# Interface changes in a minibinder against the oyster protein HIP

The starting design was a helical minibinder of 91 residues, modelled against the heavy metal-binding protein HIP from Ostreidae.

Target sequence: MSKDLPANVATPHHVLIFDAVRTNIGNAYHSSTGVFIAPETGVYVFIWSFMNGAGAYHSTQLMVNTAEWGIVHAHSSSASFMQSTGVVVVYVNKGNDVFVKTSDSSNGIVISNMYGKTMFAGWKLH

Starting binder sequence: SILMMSQMMLNEAEFNYAELAKDGDLDPEDEAQLNASIAQMRLAIKKLKAAKSLKEKEKQLMETAAAFLKYQAVFDKAMAKHEAREAARHH

Predicted starting complex, target first:
């Protein structure tokens, strides 16, 4: 299994499930769905990171309920890998769903476990 | 941690800048803006490491994020120019 690429193979409109999740508010991220459910109203920083395989193209959107709050367009050349990180600072109400999905145009492999894990962070600012 | 999130943004900016710069076709204006935003992130992280309160640490996380978003806007433009040049070479 160590040489497999068990990363999410991105298809259009797919919710990404992240390998490494960090938050200062416990039990908010639900790994079966890839959804962070905000346990408190406030201003949050959300960060998501992944690496595109060579020649891959992915657009990923951070969603709060049905609204897009951020997008990352990630394109690797045929010979290069690119690390892609999205950052959103957003006011979120308690109970809002926060997740990352692929957009309409994605192709190629999201690298996980070969060079590192995909990462999602949700951090409530005080 | 706040430091880890901030360092991740800087590390990506530095890595992707180095990869883009290898081809040597980066416009001087874009290069200057990319370097300036990276310098802003480095400064914010230096202040973060010196910070003594959670409030100041969160302020510097926000400064790092703001600089990172400026970086991304310029990087996306620079990458689009690079892609256009590559497309023209296949014509």
């Amino acid at each position: 299994m160590s040489k497999d690429l068990p990363a999410n193979v991105a298809t259009p409109h797919h919710v990404l499930i992240f390998d490494a999740v960090r938050t200062n508010i416990g039990n908010a991220y639900h790994s079966s769905t890839g959804v962070f459910i905000a346990p408190e109203t406030g201003v949050y920083v959300f960060i998501w990171s992944f690496m595109n395989g060579a020649g891959a193209y992915h657009s990923t959107q951070l969603m709060v309920n049905t609204a897009e709050w951020g997008i990352v367009h990630a394109h690797s050349s045929s010979a290069s890998f690119m690390q892609s990180t999205g950052v959103v600072v957003v006011y979120v109400n308690k109970g809002n769903d926060v997740f990352v999905k692929t957009s309409d145009s994605s192709n190629g492999i999201v690298i996980s476990n070969m060079y590192g894990k995909t990462m999602f962070a949700g951090w409530k600012l005080h | 941690s706040i430091l880890m999130m901030s360092q991740m943004m800087l590390n990506e900016a530095e890595f992707n800048y180095a990869e883009l710069a290898k081809d040597g076709d980066l416009d001087p204006e874009d290069e200057a803006q990319l370097n300036a935003s990276i310098a802003q992130m480095r400064l914010a992280i230096k202040k973060l490491k010196a910070a003594k309160s959670l409030k100041e640490k969160e302020k510097q996380l926000m400064e790092t994020a703001a600089a990172f978003l400026k970086y991304q806007a310029v990087f996306d433009k620079a990458m689009a120019k690079h892609e256009a040049r590559e497309a023209a070479r296949h014509h």

All structures and binding outcomes described here were predicted by computation, and none was measured.

The binder laid helices 1 and 3 across the target's strands. On helix 1, I2, M5 and M8 covered a patch formed by target I47, M119, A121 and W123, while E12 and N16 hydrogen-bonded to the backbone of target T85 and Q83, respectively. Helix 3 ran from target H126, past V89 and V87, to H75.

Each candidate was made from the best design so far, called the incumbent, and compared with it. Residues belong to the binder unless identified as the target's.

## 1. N16Y

N16, on helix 1, rested against target M82 and hydrogen-bonded to the backbone of target Q83. In summary, N16Y was a predicted setback. The candidate could not be placed reliably on the target. A tyrosine ring may have been too large for a site where a short amide reached the backbone.

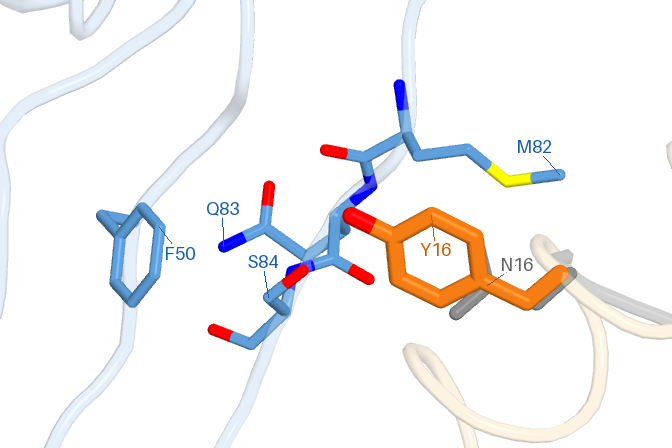
N16Y is shown near target F50, M82, Q83 and S84, with the candidate laid onto the earlier design's pose, the old side chain gray, the new one orange and target residues blue. Each close-up shows one of several predicted models, with close polar atoms joined by dashes; some don't hold up in repeat predictions, and the text doesn't count them.

## 2. M5G

M5, on helix 1, lay against target I47, A121 and W123. With M5G, engagement with the target was predicted to be severely impaired. No dependable pose emerged. Glycine probably left the hydrophobic patch uncovered and may also have loosened the helix.

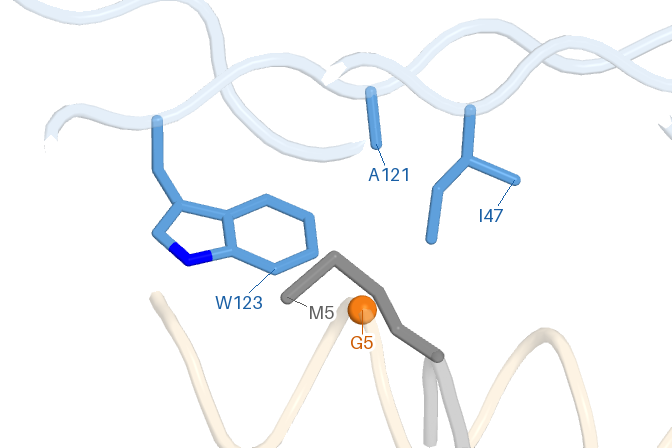
M5G is shown with target I47, A121 and W123.

## 3. K55E

K55, early in helix 3, only grazed target H126. When evaluated, K55E was predicted to bind about as strongly as the incumbent, and it was not kept. The glutamate had no consistent target contact, suggesting that the position was too peripheral for a charge reversal to matter.

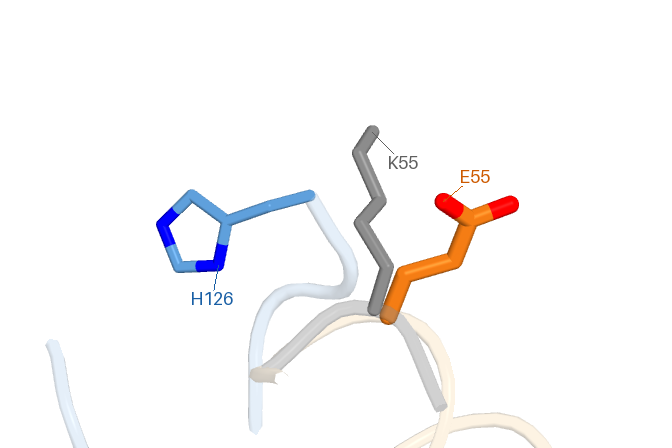
K55E is shown with target H126.

## 4. M5W

This change put tryptophan in place of the methionine over target I47, A121 and W123. Given M5W, the candidate was expected to fall short of the incumbent in binding. Its placement was uncertain. Together with M5G, the result suggested that the patch suited a flexible, medium-sized hydrophobic side chain better than either extreme of size.

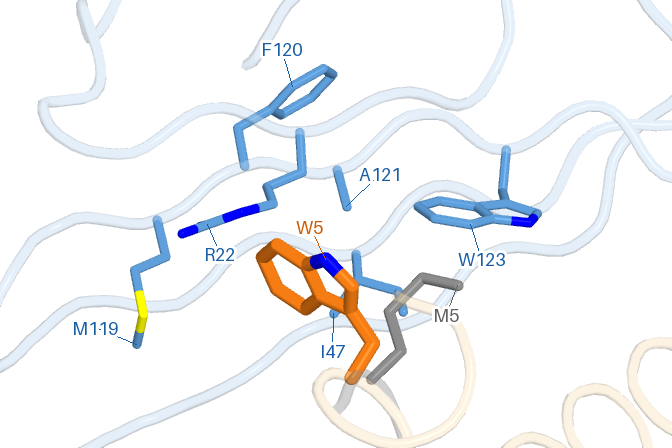
M5W is shown with target R22, I47, M119, F120, A121 and W123.

## 5. E19Y and E58T

E19, on helix 1, touched target M82. E58, on helix 3, lay against target L125 and H126 and hydrogen-bonded to that histidine's side chain and backbone. The pair amounted to a predicted setback, and no trustworthy pose was obtained. Threonine may have been too short to keep the bonds of E58, but its effect could not be separated from that of E19Y.

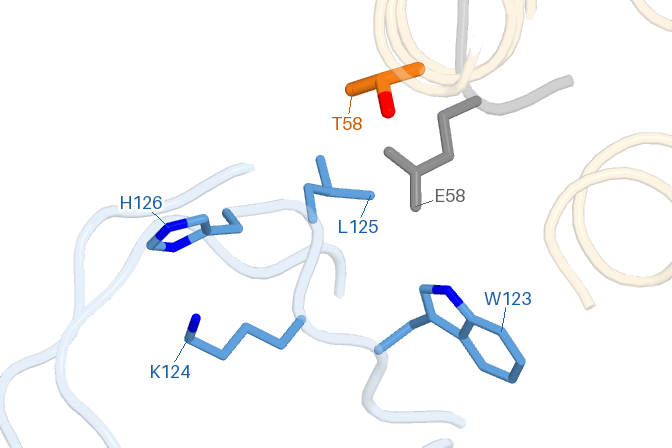
E58T is shown with target W123, K124, L125 and H126.

## 6. M8L

M8, on helix 1, contacted target I47 and M119. With M8L, predicted engagement was roughly preserved, and the incumbent stayed. Leucine kept target M119 and exchanged target I47 for S49 and T85. A hydrophobic residue of similar size apparently made an even trade.

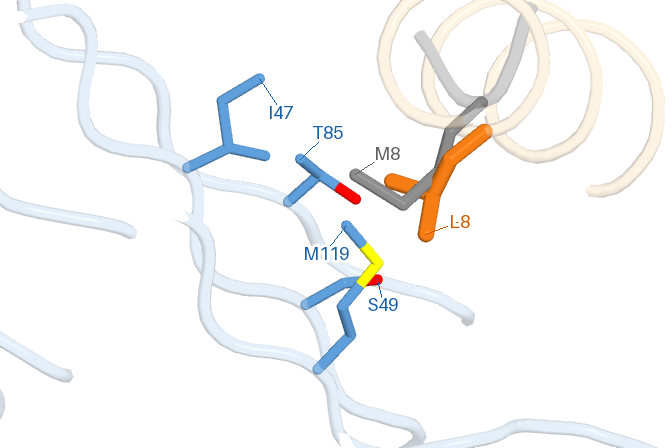
M8L is shown with target I47, S49, T85 and M119.

## 7. A65I and E83H

On helix 3, A65 scarcely reached target V87, while E83 touched and hydrogen-bonded to target H75. On evaluation, the candidate carrying A65I and E83H was predicted to bind far more strongly, and it became the incumbent.

I65 packed against target V45 and V87, and H83 lay against target H75 and bonded to its backbone. N16 lost its contact with target M82. Isoleucine plausibly filled a hydrophobic gap left by alanine, and histidine may have fitted its site better, but neither change was tested alone.

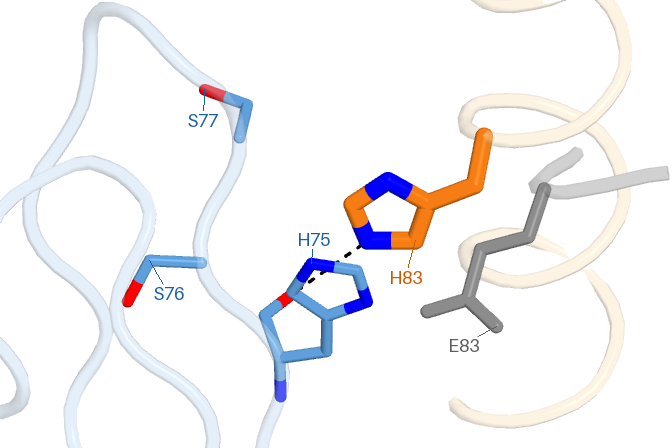
E83H is shown with target H75, S76 and S77.

## 8. M5F and E58D

M5 still covered target I47, A121 and W123. E58 now hydrogen-bonded to target W123 and H126 and touched target L125. Given M5F and E58D, binding was expected to fall below that of the incumbent.

F5 kept the methionine's partners and added target R22, but M8 lost target I47. D58 retained only target L125. The shorter acid's missing hydrogen bonds offered a likely explanation, although the ring might also have disturbed neighbouring packing.

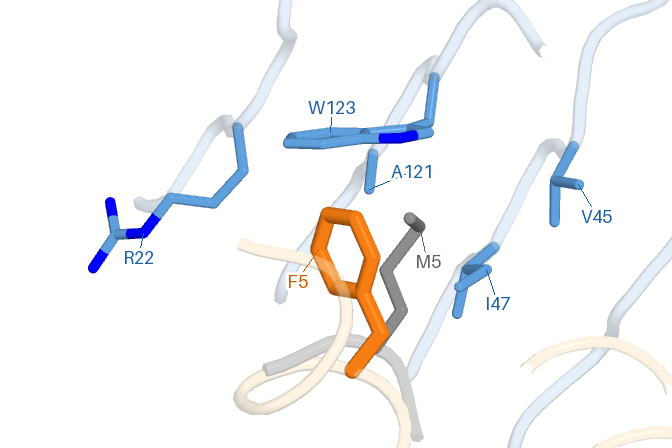
M5F is shown with target R22, V45, I47, A121 and W123.

## 9. L54I

L54, early in helix 3, leaned on target H126. In summary, L54I was a predicted improvement, and it was carried forward. I54 reached both target W123 and H126, and M62 regained contact with target L125. Branching closer to the backbone probably presented the same nonpolar bulk in a shape better suited to these aromatic rings.

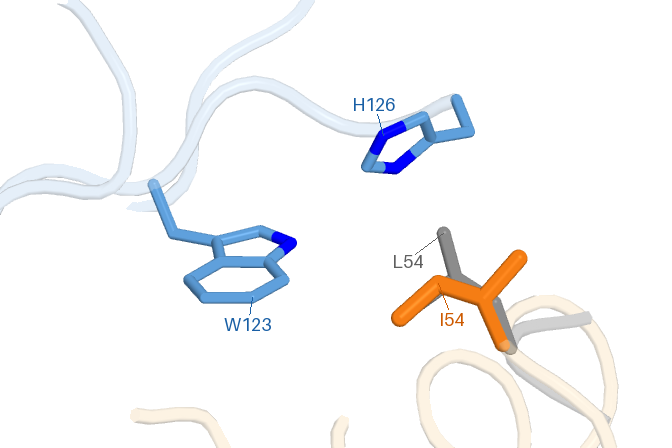
L54I is shown with target W123 and H126.

## 10. E86Y

E86, late in helix 3, hydrogen-bonded to S78 in a target loop. With E86Y, engagement was predicted to be impaired. Tyrosine only brushed that serine, and H83 lost its bond to the backbone of target H75. N16 also parted from target Q83, and M62 from target L125. The glutamate may have served as a polar anchor that a bulky ring could not replace.

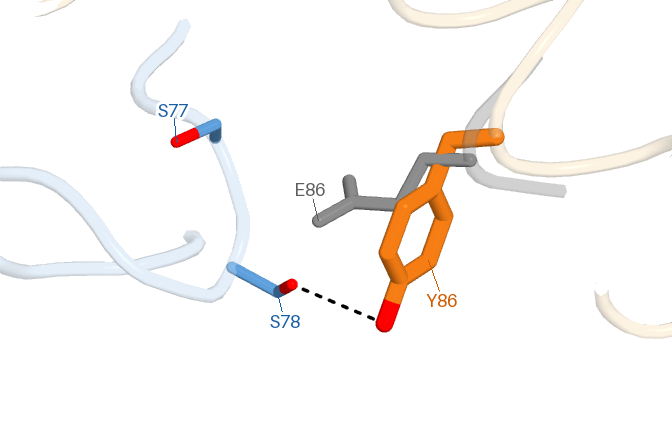
E86Y is shown with target S77 and S78.

## 11. E19D and E58H

E19 made only glancing contact with target S80 and F81, whereas E58 bonded to target W123 and H126 and packed against target L125 and H126. Evaluated together, E19D and E58H gave much weaker predicted binding than the incumbent.

D19 formed a hydrogen bond to target S80, but H58 kept only target L125. I54 lost target W123 and H126, and M9 lost target I47. Histidine probably could not reproduce the carboxylate's hydrogen bonds, although this candidate alone could not apportion the loss.

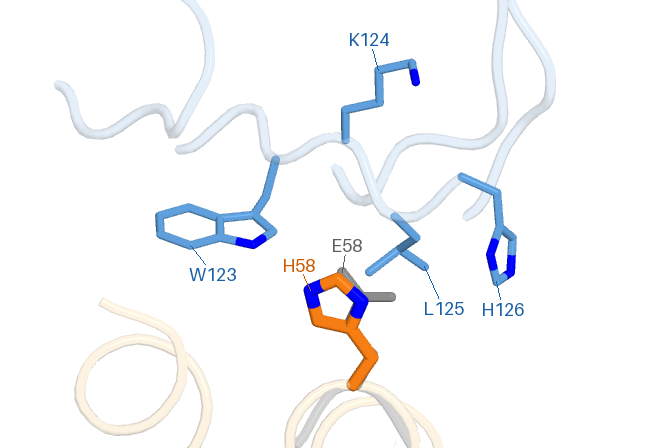
E58H is shown with target W123, K124, L125 and H126.

## 12. M4Q

M4, on helix 1, lay along target R22. Given M4Q, the candidate was expected to bind less well than the incumbent. Glutamine hardly met the arginine. M8 gained target S49, but M9, L61 and M62 lost target I47, V45 and L125, respectively. Arginine offers surfaces for packing as well as a charge, and nonpolar methionine may have used them better than an amide did.

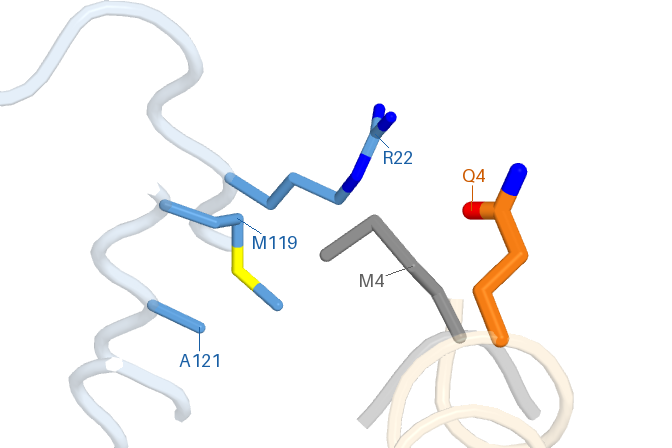
M4Q is shown with target R22, M119 and A121.

## 13. E19D

Here the only change shortened E19, which skimmed target S80 and F81. The predicted result for E19D was a setback. D19 again bonded to target S80, and M79 gained target S77, so the contacts did not explain the decline. The larger loss in candidate 11, made from the same incumbent, implied that E58H had carried an additional cost.

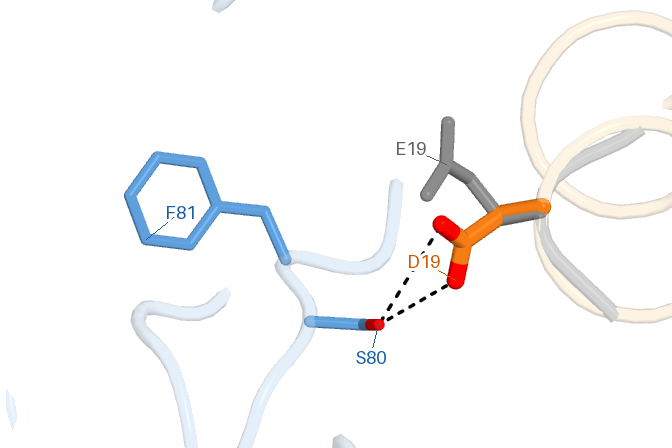
E19D is shown with target S80 and F81.

## 14. L61V

L61, on helix 3, sat against target V45. With L61V, modelled engagement was greatly impaired. Valine made no lasting target contact. M8 and M9 both lost target I47 and N16 lost its packing against target Q83, although M9 gained target V87. Leucine's extra reach probably mattered both for meeting target V45 and for seating helix 1 alongside it.

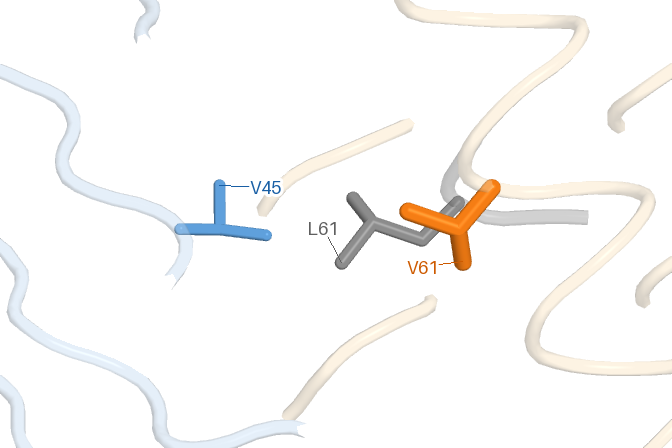
L61V is shown with target V45.

## 15. Q72P and E86R

On helix 3, Q72 hydrogen-bonded to the backbone of target T85, and E86 bonded to target S78. When evaluated, the candidate with Q72P and E86R was predicted to bind far more weakly than the incumbent.

Neither new residue held a stable target contact. As with E86Y, N16 and M62 lost packing and H83 lost its bond to the target backbone. Proline probably distorted the helix besides removing the amide, but the loss of E86 may also have contributed.

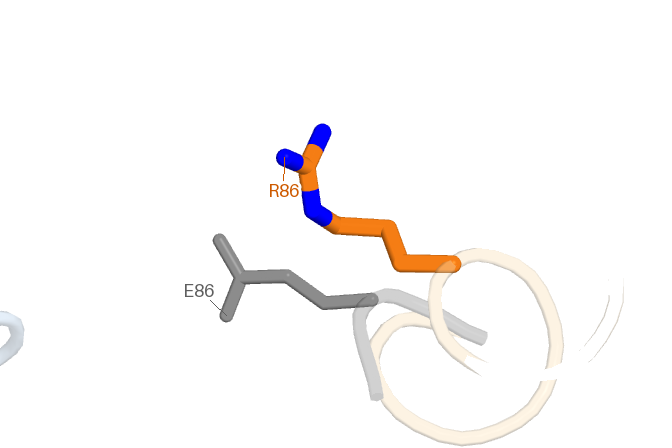
E86R is shown with the old binder laid onto the new pose and no target residue near enough to draw.

## 16. E12D

E12, on helix 1, contacted target Q83 and T85 and hydrogen-bonded to that threonine's side chain and backbone. Given E12D, the candidate was expected to surpass the incumbent in binding, and the change was kept.

D12 preserved these interactions, and M79 gained target S77. The local contacts therefore offered no clear explanation. Possibly the shorter acid made the same bonds while giving up less conformational freedom.

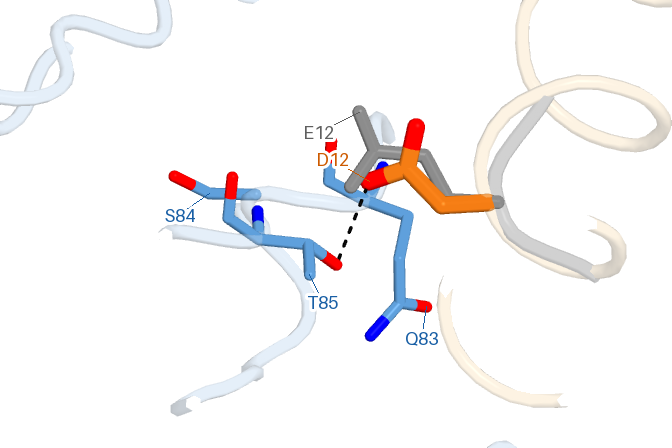
E12D is shown with target Q83, S84 and T85.

## 17. F75Y

F75, on helix 3, rested on target M82. In summary, F75Y was predicted to be about neutral, and it was not adopted. Tyrosine kept the same contact, suggesting that the ring did the packing and the hydroxyl added little.

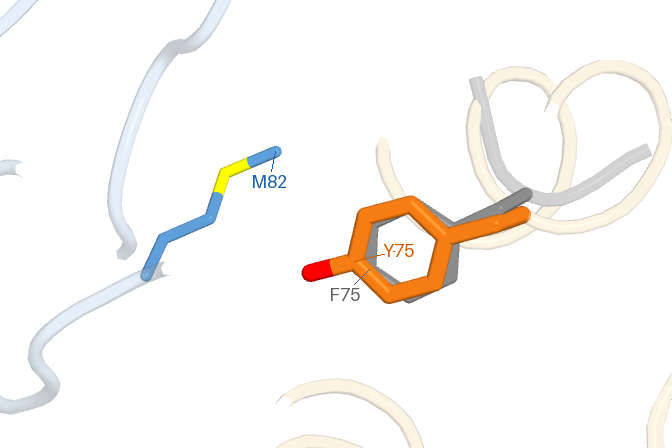
F75Y is shown with target M82.

## The final design

The best design overall was candidate 16, which carried E12D, L54I, A65I and E83H. It was predicted to bind far better than the starting design, and its interface was modelled with confidence.

Final binder sequence: SILMMSQMMLNDAEFNYAELAKDGDLDPEDEAQLNASIAQMRLAIKKLKAAKSIKEKEKQLMETIAAFLKYQAVFDKAMAKHHAREAARHH

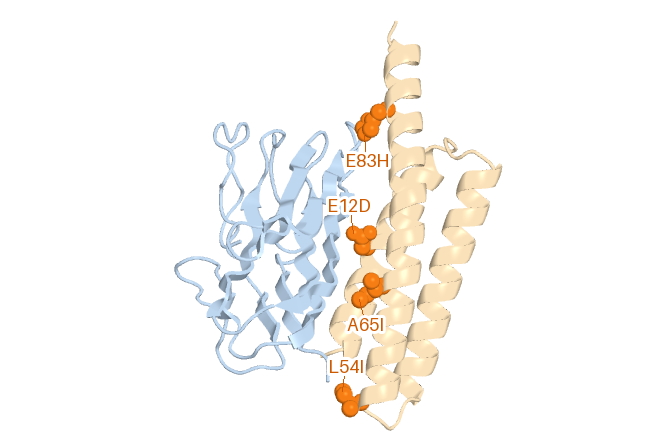
The whole final complex is shown with the target in pale blue, the binder in pale orange and side chains that differ from the start as orange spheres.

## What the target wants from a binder

The predictions favored closely fitted hydrophobic side chains across the target's strands. On helix 1, these were methionines at position 4, against target R22, and position 5, over target I47, A121 and W123. On helix 3, they were isoleucine at 54, beside target W123 and H126, and leucine at 61, reaching target V45. Isoleucine at 65, over target V45 and V87, was favored jointly with histidine at 83, against target H75. Position 8 accepted methionine or leucine, and position 75 phenylalanine or tyrosine.

Around this core, the predictions favored polar side chains of particular lengths: aspartate at 12 for target T85, and glutamate at 19 near target S80, at 58 for target W123 and H126, and at 86 for target S78. The amides of N16 and Q72 supplied hydrogen bonds to the target's backbone.

The predictions argued against glycine or tryptophan at 5, glutamine at 4, valine at 61, aspartate at 19, and tyrosine at 16 or 86. Replacing E58 or placing proline at 72 also appeared unfavorable, although those changes were only tested in pairs.